# Tuning a minibinder against a FecR domain protein

The target is a FecR protein domain-containing protein from Hyphomicrobiales.

Target sequence: MLYVRHAATVALSVVMLAPLPLKAAETVGQAVLIKTEVRGAGGPLAVDDPVHRDEQIRTSLSGLGQFTFRDGTKLAVGAGSSVTIDKFVFDDSGSVKKLTINAAKGTFRWMSGNSDHSAYQIVTPAGTIGVRGTAFDFYVGANGVTAVVLLNGAAQFCGAGGCRQLKEQCDCVVAKRNGEISDPRRVNRDTLKKLGNQRALPFLSGDQQLSGRMGFVGGGCGLSTASKEPPNGISPRSAPANNPAPAQPNTPSVQSTPETPHTQAATPSTPATPSTPKDHDHHHHDRGDHDDEDDQGHDRDNGDRDGEHQHR

Starting binder sequence: MSEEEIEELRAERRKALKKWRALQDQIAPRMEKVWDGKGDSPEFQEELRRLHREQGKYFDKYFELTEKLNQ

This is the structural model for those sequences.
């Protein structure tokens, strides 16, 4: 009697599952360089692999990944790092309304893309980094201590102890989770000692090298380890502080405003009626014309310098 | 560590992340005001500091769970 079993097999496995959610997590960028081991949510990453919102990126103790987001923002993720792309809201015109990353540990370089500055937030255990057209390095130690080193533009760090502004190249702030925040000052080797990690800023010290434009931003801020400090003779600090080094002749400077944005003439506006002239009086009236072409000729700005001298 | 323990740790980490995200949504606009010179009052600054202290608690939890999950 073996025939009684064929009817009961309705294992209705209905699972309602699939939390259909994330139809395909949104691609927010891609890997453009991978060295050694870099892992994403789906395992090892390779060059050209997409990265997605909510993805955690981790690097081995010698790993390096460089990533470009859809708005042109670039992120390098150095050795021993963990970061999550927390928020990404992209508008289809090629800019981001929000890009938030959460850095849990490790070492990083950021270069802002083309989106509005309020779109960017970099979150660390010790506080939040805000940016204005910025390139900077930052380090998050295992105890949550955070160092931020400005390379270009301006940045702001706010944490439990208040805010600090970074305004000059190589300005550094060190912050702890308990709210201690240093005043901005130029990064140096003592900074690495205070962080307890001589490799905390490997893109500045040269312990890891970045490719492409990310590798040339900001120089090394004097942290190169390849050749210990220059011998005495060159170090002005060791120079007898009492004796000002032979100064480079420099006019009284105003170096303070790097943003001497010439207001370039915003144009007055102009007329643009292109007379298809056969004759060339086109500037006799001056007014209104094409200052538009200025945009190109702005040569050193105001033309002072440009090539007209040289054209060459 | 069993699969059930791993999923429990992941659920706790997601919960900490959700709290963290909510605090970041309050922090971000306040940082823009500071940058624009509009956050000078002592009460505004203290609230921003308080938000960061609170966020730090959830970051600590997130970090702890991440370390456990990476073992």
């Amino acid at each position: 009697m073996l025939y009684v079993r064929h009817a009961a097999t309705v294992a209705l496995s209905v699972v309602m599952l699939a939390p259909l959610p994330l139809k395909a997590a949104e691609t927010v960028g891609q890997a453009v360089l991978i060295k050694t081991e870099v892992r994403g949510a789906g395992g090892p990453l390779a060059v050209d692999d997409p990265v997605h919102r909510d993805e955690q990126i981790r690097t081995s103790l010698s790993g390096l990944g460089q990533f470009t987001f859809r708005d042109g923002t670039k992120l390098a993720v150095g050795a021993g790092s963990s970061v999550t792309i927390d928020k990404f809201v992209f508008d289809d015109s090629g800019s981001v309304k929000k890009l938030t990353i959460n850095a849990a540990k490790g070492t990083f370089r950021w270069m802002s893309g083309n989106s509005d500055h309020s779109a960017y937030q970099i979150v660390t255990p010790a506080g939040t980094i805000g940016v204005r057209g910025t390139a900077f390095d930052f380090y998050v130690g295992a105890n949550g201590v955070t160092a931020v080193v400005l390379l270009n533009g301006a940045a702001q760090f706010c944490g439990a102890g208040g805010c600090r502004q970074l305004k000059e190249q190589c300005d550094c702030v060190v912050a702890k989770r308990n709210g201690e925040i240093s005043d901005p000052r130029r990064v140096n080797r003592d900074t690495l000692k205070k962080l307890g990690n001589q490799r905390a800023l490997p893109f500045l010290s040269g312990d890891q090298q970045l490719s492409g434009r990310m590798g040339f931003v900001g120089g090394g801020c004097g942290l190169s380890t390849a050749s210990k400090e220059p011998p005495n003779g060159i170090s002005p600090r060791s120079a007898p502080a009492n004796n000002p080094a032979p100064a480079q002749p420099n006019t009284p400077s105003v170096q303070s405003t790097p943003e001497t944005p010439h207001t370039q003439a915003a144009t007055p506006s102009t007329p643009a009626t292109p007379s298809t002239p056969k004759d060339h009086d086109h500037h006799h009236h001056d007014r209104g014309d094409h200052d538009d072409e200025d945009d190109q000729g702005h040569d050193r700005d105001n033309g002072d310098r440009d090539g007209e001298h040289q054209h060459r | 560590m069993s699969e059930e323990e791993i999923e429990e740790l992941r659920a706790e980490r997601r919960k900490a992340l959700k709290k963290w995200r909510a605090l970041q949504d309050q922090i971000a606009p306040r940082m823009e005001k500071v940058w624009d010179g509009k956050g000078d009052s002592p009460e505004f600054q203290e609230e921003l500091r308080r938000l960061h202290r609170e966020q730090g608690k959830y970051f600590d939890k997130y970090f702890e769970l991440t370390e456990k999950l990476n073992q």

All structures and binding changes here come from computational modelling, not from measurement.

## Along the binder's two helices

Does predicted binding go up, down or stay flat with threonine in place of the binder's Gln24 and alanine in place of Arg49? Up, and this variant becomes the parent, the design that further replacements build on.

On helix 1, Thr24 only grazes target Gln121 and Val123, giving up glutamine's hydrogen bond and packing. On helix 2, Ala49 keeps just Ala160 of the target loop that arginine lay along. The binder shifts and its Leu48 settles against target Cys158, so shorter side chains may allow a better seating.

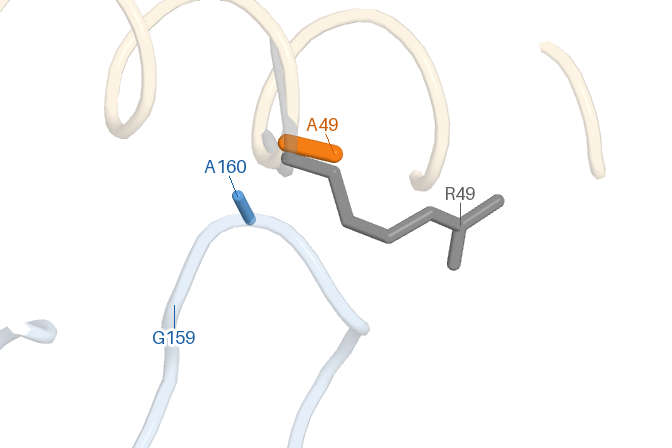
Alanine (orange) in place of Arg49 (gray), with target Gly159 and Ala160 (blue). Here and below, any dashes link polar atoms that lie close in one sampled model; the description keeps to bonds found in a majority of the models.

Is a variant with alanine in place of Gly56 and leucine in place of Thr66 worth synthesizing for tighter binding? Likely so, the prediction says, and it becomes the parent.

Leu66 rests against target Gln56, where threonine had no lasting contact, while Ala56 only brushes the target. Added packing could help, as could alanine's steadying of helix 2.

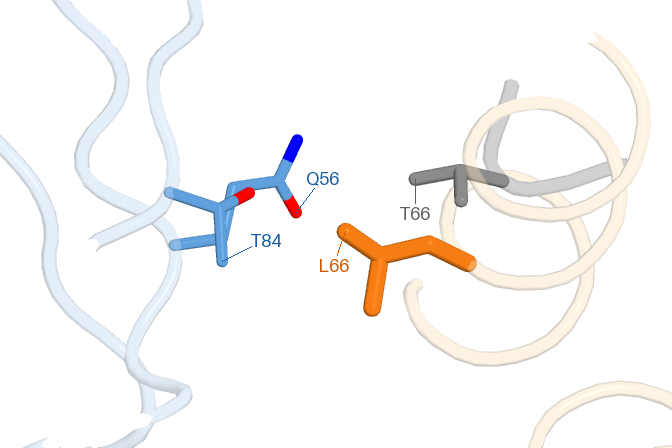
Leucine in place of Thr66, with target Gln56 and Thr84.

Is glutamate in place of Arg10, with valine in place of Ala11, an upgrade? More of a predicted sidegrade, so the parent stays. Neither helix 1 position engages the target before or after.

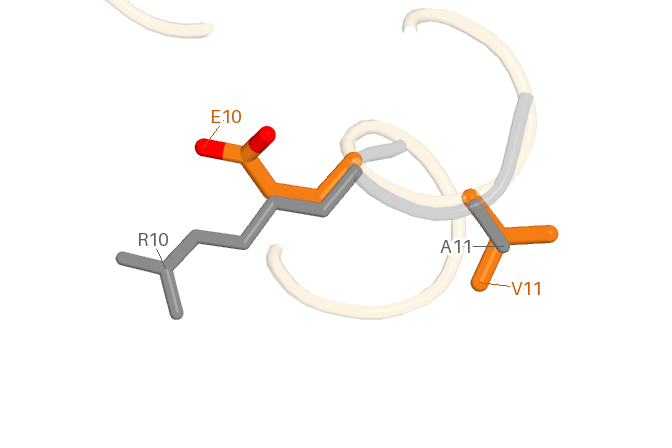
Glutamate in place of Arg10 and valine in place of Ala11, with no target residue near enough to draw.

## Around the target's Thr128 and Gln121

Are tryptophan in place of Met31 and leucine in place of His52 expected to enhance or reduce affinity? They are expected to reduce it sharply, and both are dropped.

In the parent, Met31 and His52 reach from different helices to target Thr128 and Cys158, with histidine hydrogen bonding to the former and to the latter's backbone. The variant cannot be placed reliably on the target. Leucine's side chain cannot make those bonds, and tryptophan may be too bulky.

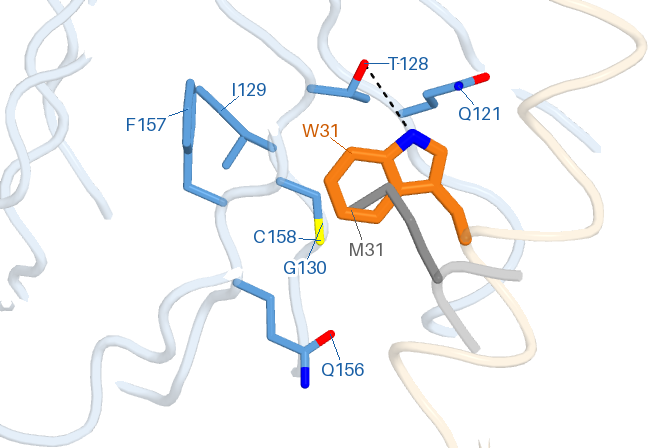
Tryptophan in place of Met31, with target residues including Thr128, Gln156 and Cys158.

Up, down or flat: where does modelled binding go with glutamine in place of Ile27 and tyrosine in place of Trp35? Down, so the parent stands.

On helix 1, Gln27 gains a hydrogen bond to target Thr128, but the binder's His52 loses its bonds to that residue and to target Cys158. Tyr35 keeps only target Arg132, whereas tryptophan's broader ring also covered Ala154 through Gln156. Either loss could matter.

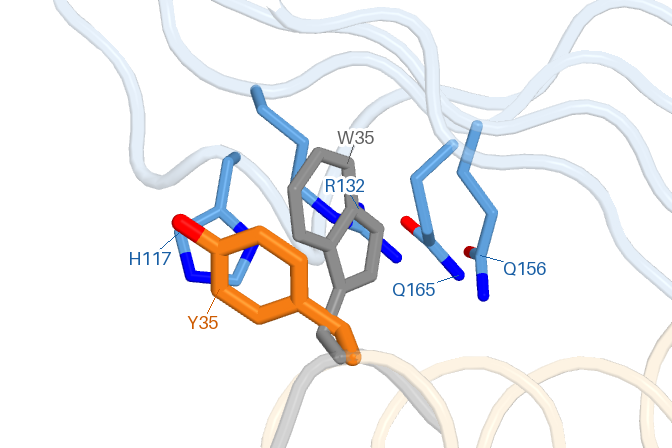
Tyrosine in place of Trp35, with target His117, Arg132, Gln156 and Gln165.

Would glutamine in place of Thr24 and lysine in place of Leu66 be worth making? No, this variant is predicted to bind worse and is set aside.

Gln24 recovers its hydrogen bond to target Gln121, but the binder shifts and its Arg21 loses contacts with target Lys87 and the backbone of Asp86. Lys66 trades packing against target Gln56 for a spot near target Arg58, where the positive charges probably repel.

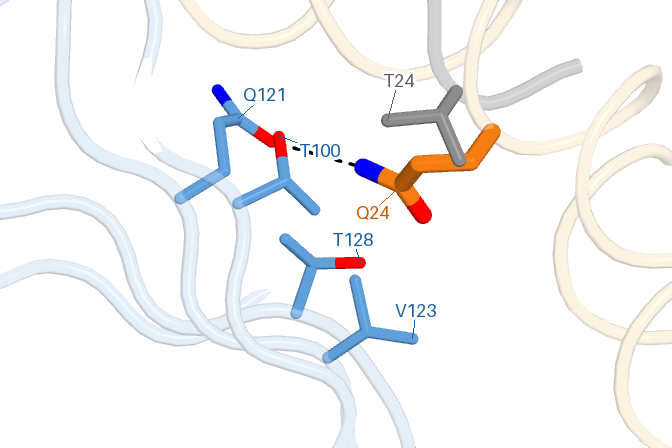
Glutamine in place of Thr24, with target Thr100, Gln121, Val123 and Thr128.

## The target strands around Asn102 and Val123

Do phenylalanine in place of Leu48 and tyrosine in place of Phe59 make an upgrade? No, a computed downgrade, and neither is kept.

On helix 2, Phe48 leans on target Cys158. Tyr59 hydrogen bonds to target Asn102 and nearby backbone but gives up much of phenylalanine's packing, including target Val123 and Thr124. The binder's His52 also loses its bond to target Thr128. The new contacts apparently fail to repay these losses.

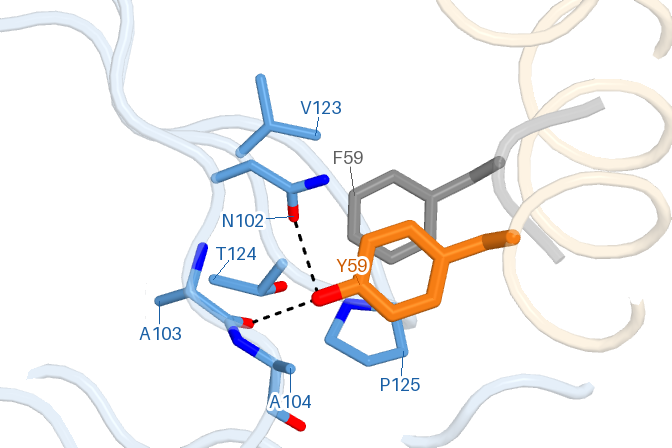
Tyrosine in place of Phe59, with target Asn102 to Ala104 and Val123 to Pro125.

Should tyrosines in place of Arg53 and Phe63 enhance affinity or reduce it? The expected effect is a reduction, leaving the parent as it is.

Tyr53 hardly reaches target Ala160, which arginine lay against. Tyr63 swaps packing on target Thr84 for a hydrogen bond, which may not cover the cost of taking its hydroxyl out of water.

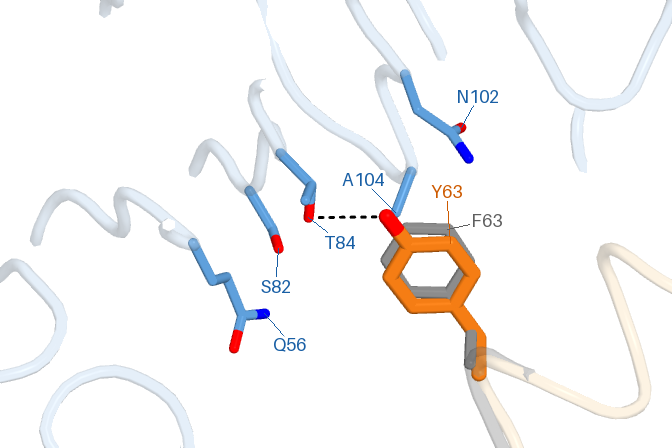
Tyrosine in place of Phe63, with target residues including Thr84, Asn102 and Ala104.

With alanine in place of Thr24 and proline in place of Leu48, is predicted binding up, down or flat? Down, and the variant is discarded.

Both original residues touched the target only lightly. Ala24 still skims target Gln121, while Pro48 has no stable contact. Proline may distort helix 2, which would fit His52, a turn away, again losing its bond to target Thr128.

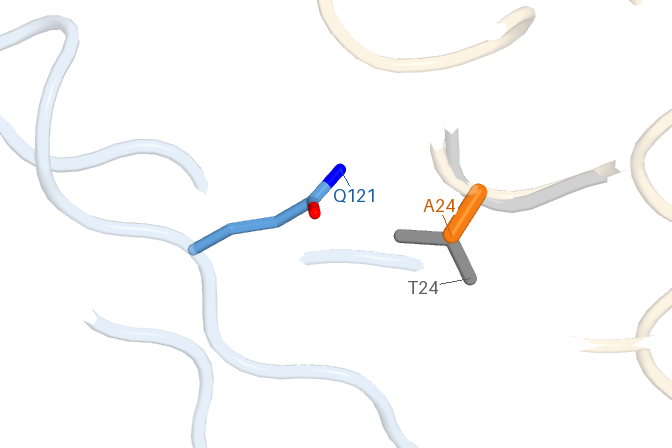
Alanine in place of Thr24, with target Gln121.

Is leucine in place of Trp20, with glycine in place of Ala28, worth synthesizing? Likely yes: predicted binding improves greatly, and this is the new parent.

The local contacts do not explain it. Leu20 only grazes target Asn102, where tryptophan packed, and position 28 still just brushes target Gln121. Elsewhere, the backbone of binder Thr24 now bonds to target Gln121, and binder Gln55 and Tyr62 meet target Val123 and Thr84, respectively. Less bulk on helix 1 may let both helices settle better.

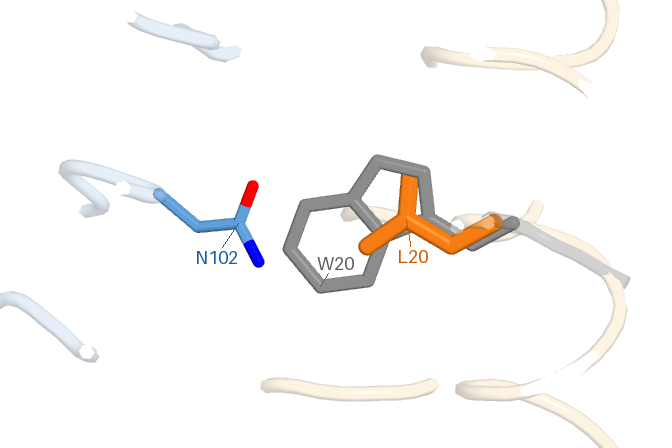
Leucine in place of Trp20, with target Asn102.

Are isoleucine in place of Leu48 and histidine in place of Phe59 an upgrade? They are modelled as a sidegrade and are not carried forward.

Position 48 remains a marginal contact. His59 keeps much of phenylalanine's packing, including target Val123 through Pro125, and bonds to the backbone of target Ala103. A compact ring may fit here more easily than the longer tyrosine.

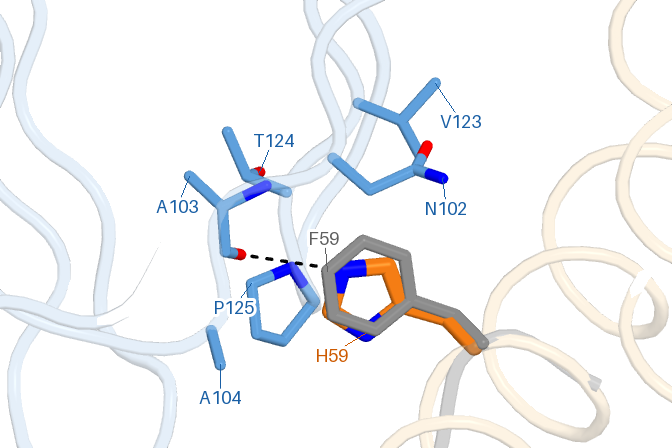
Histidine in place of Phe59, with target Asn102 to Ala104 and Val123 to Pro125.

## Helix 1 at the target's Asp86 and Gln156

Are asparagine in place of Arg21 and glutamine in place of Asn70 affinity-enhancing or affinity-reducing? They are expected to be neither, so the parent stays.

Asn21 loses salt bridges to target Asp54 and Asp86 but hydrogen bonds to target Asp86 and Lys87. It also removes a like charge near target Arg53, perhaps evening the trade. Gln70 keeps the hydrogen bond to target Gln56 while losing touch with Arg58.

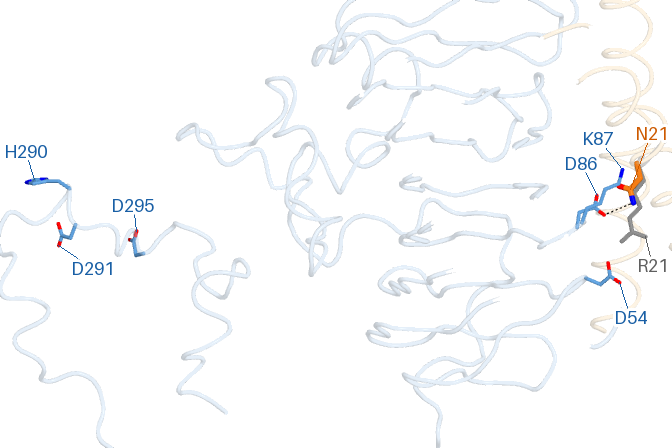
Asparagine in place of Arg21, with target residues including Asp54, Asp86 and Lys87.

Do asparagine in place of Arg13 and threonine in place of Met31 send computed binding up, down or leave it flat? Flat, and neither is adopted.

Position 13 stays off the interface. Thr31 packs less widely than methionine but still touches target Cys158 and bonds through its backbone to target Gln156, which may be enough.

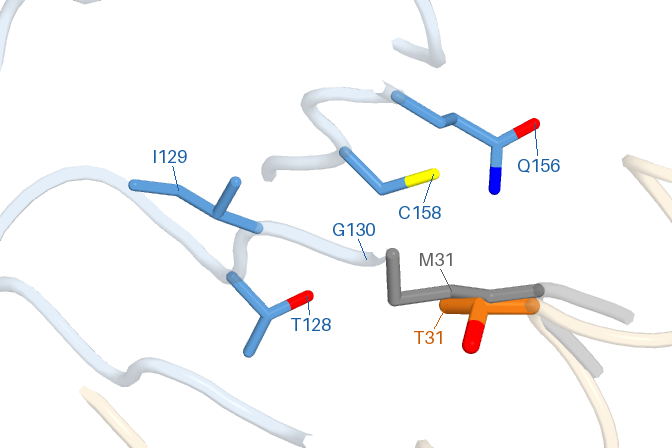
Threonine in place of Met31, with target residues including Thr128, Gln156 and Cys158.

For tighter binding, is it worth making asparagine in place of Lys15 and lysine in place of Arg21? Probably not; predicted binding looks unchanged, and the parent remains.

Position 15 has no lasting contact either way. Although the binder shifts, Lys21 preserves the salt bridges to target Asp54 and Asp86, suggesting that either positive side chain serves.

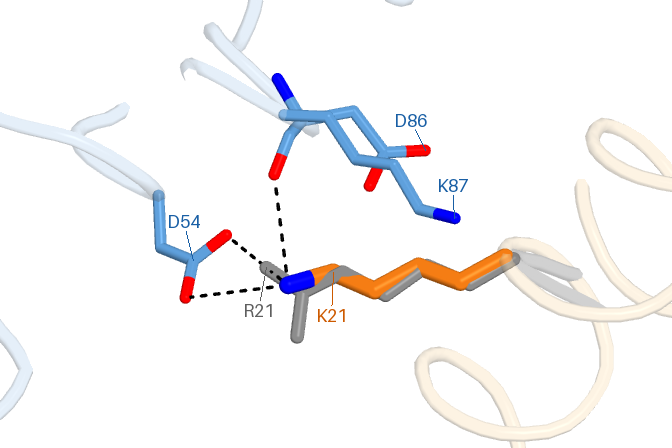
Lysine in place of Arg21, with target Asp54, Asp86 and Lys87.

## The interface as a whole

The best design carries Leu20, Thr24, Gly28, Ala49, Ala56 and Leu66. Its interface is confidently modelled, and it is predicted to bind far better than the starting binder.

Final sequence: MSEEEIEELRAERRKALKKLRALTDQIGPRMEKVWDGKGDSPEFQEELARLHREQAKYFDKYFELLEKLNQ

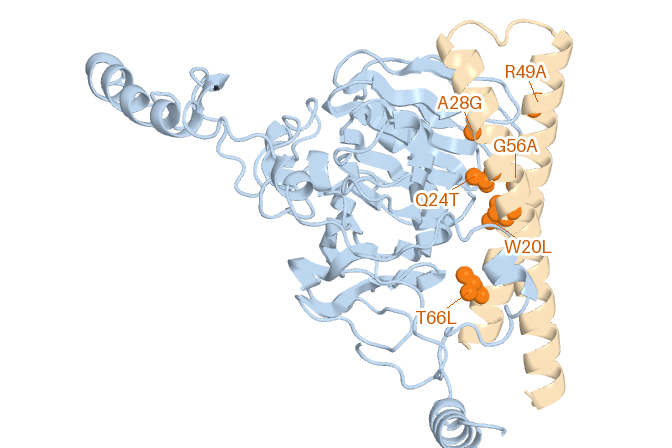
The final complex, with the target pale blue, the binder pale orange and side chains that differ from the start as orange spheres.

The predictions favor a binder with His52 hydrogen bonded at target Thr128 and Cys158, a broad Trp35 ring across target Arg132 and Gln156, and compact rings at 59 and 63 against the target's strands. They also favor reduced bulk at binder positions 20, 28 and 49, threonine at 24 and nonpolar leucine at 66, though paired replacements leave individual credit uncertain.

Histidine at binder position 59, threonine at 31, and lysine or asparagine at 21 appear tolerated. The predictions caution against tyrosine at 35, 59 or 63, tryptophan at 31, proline at 48, a positive charge at 66 and, most consistently, anything that disturbs the hydrogen bonds of His52.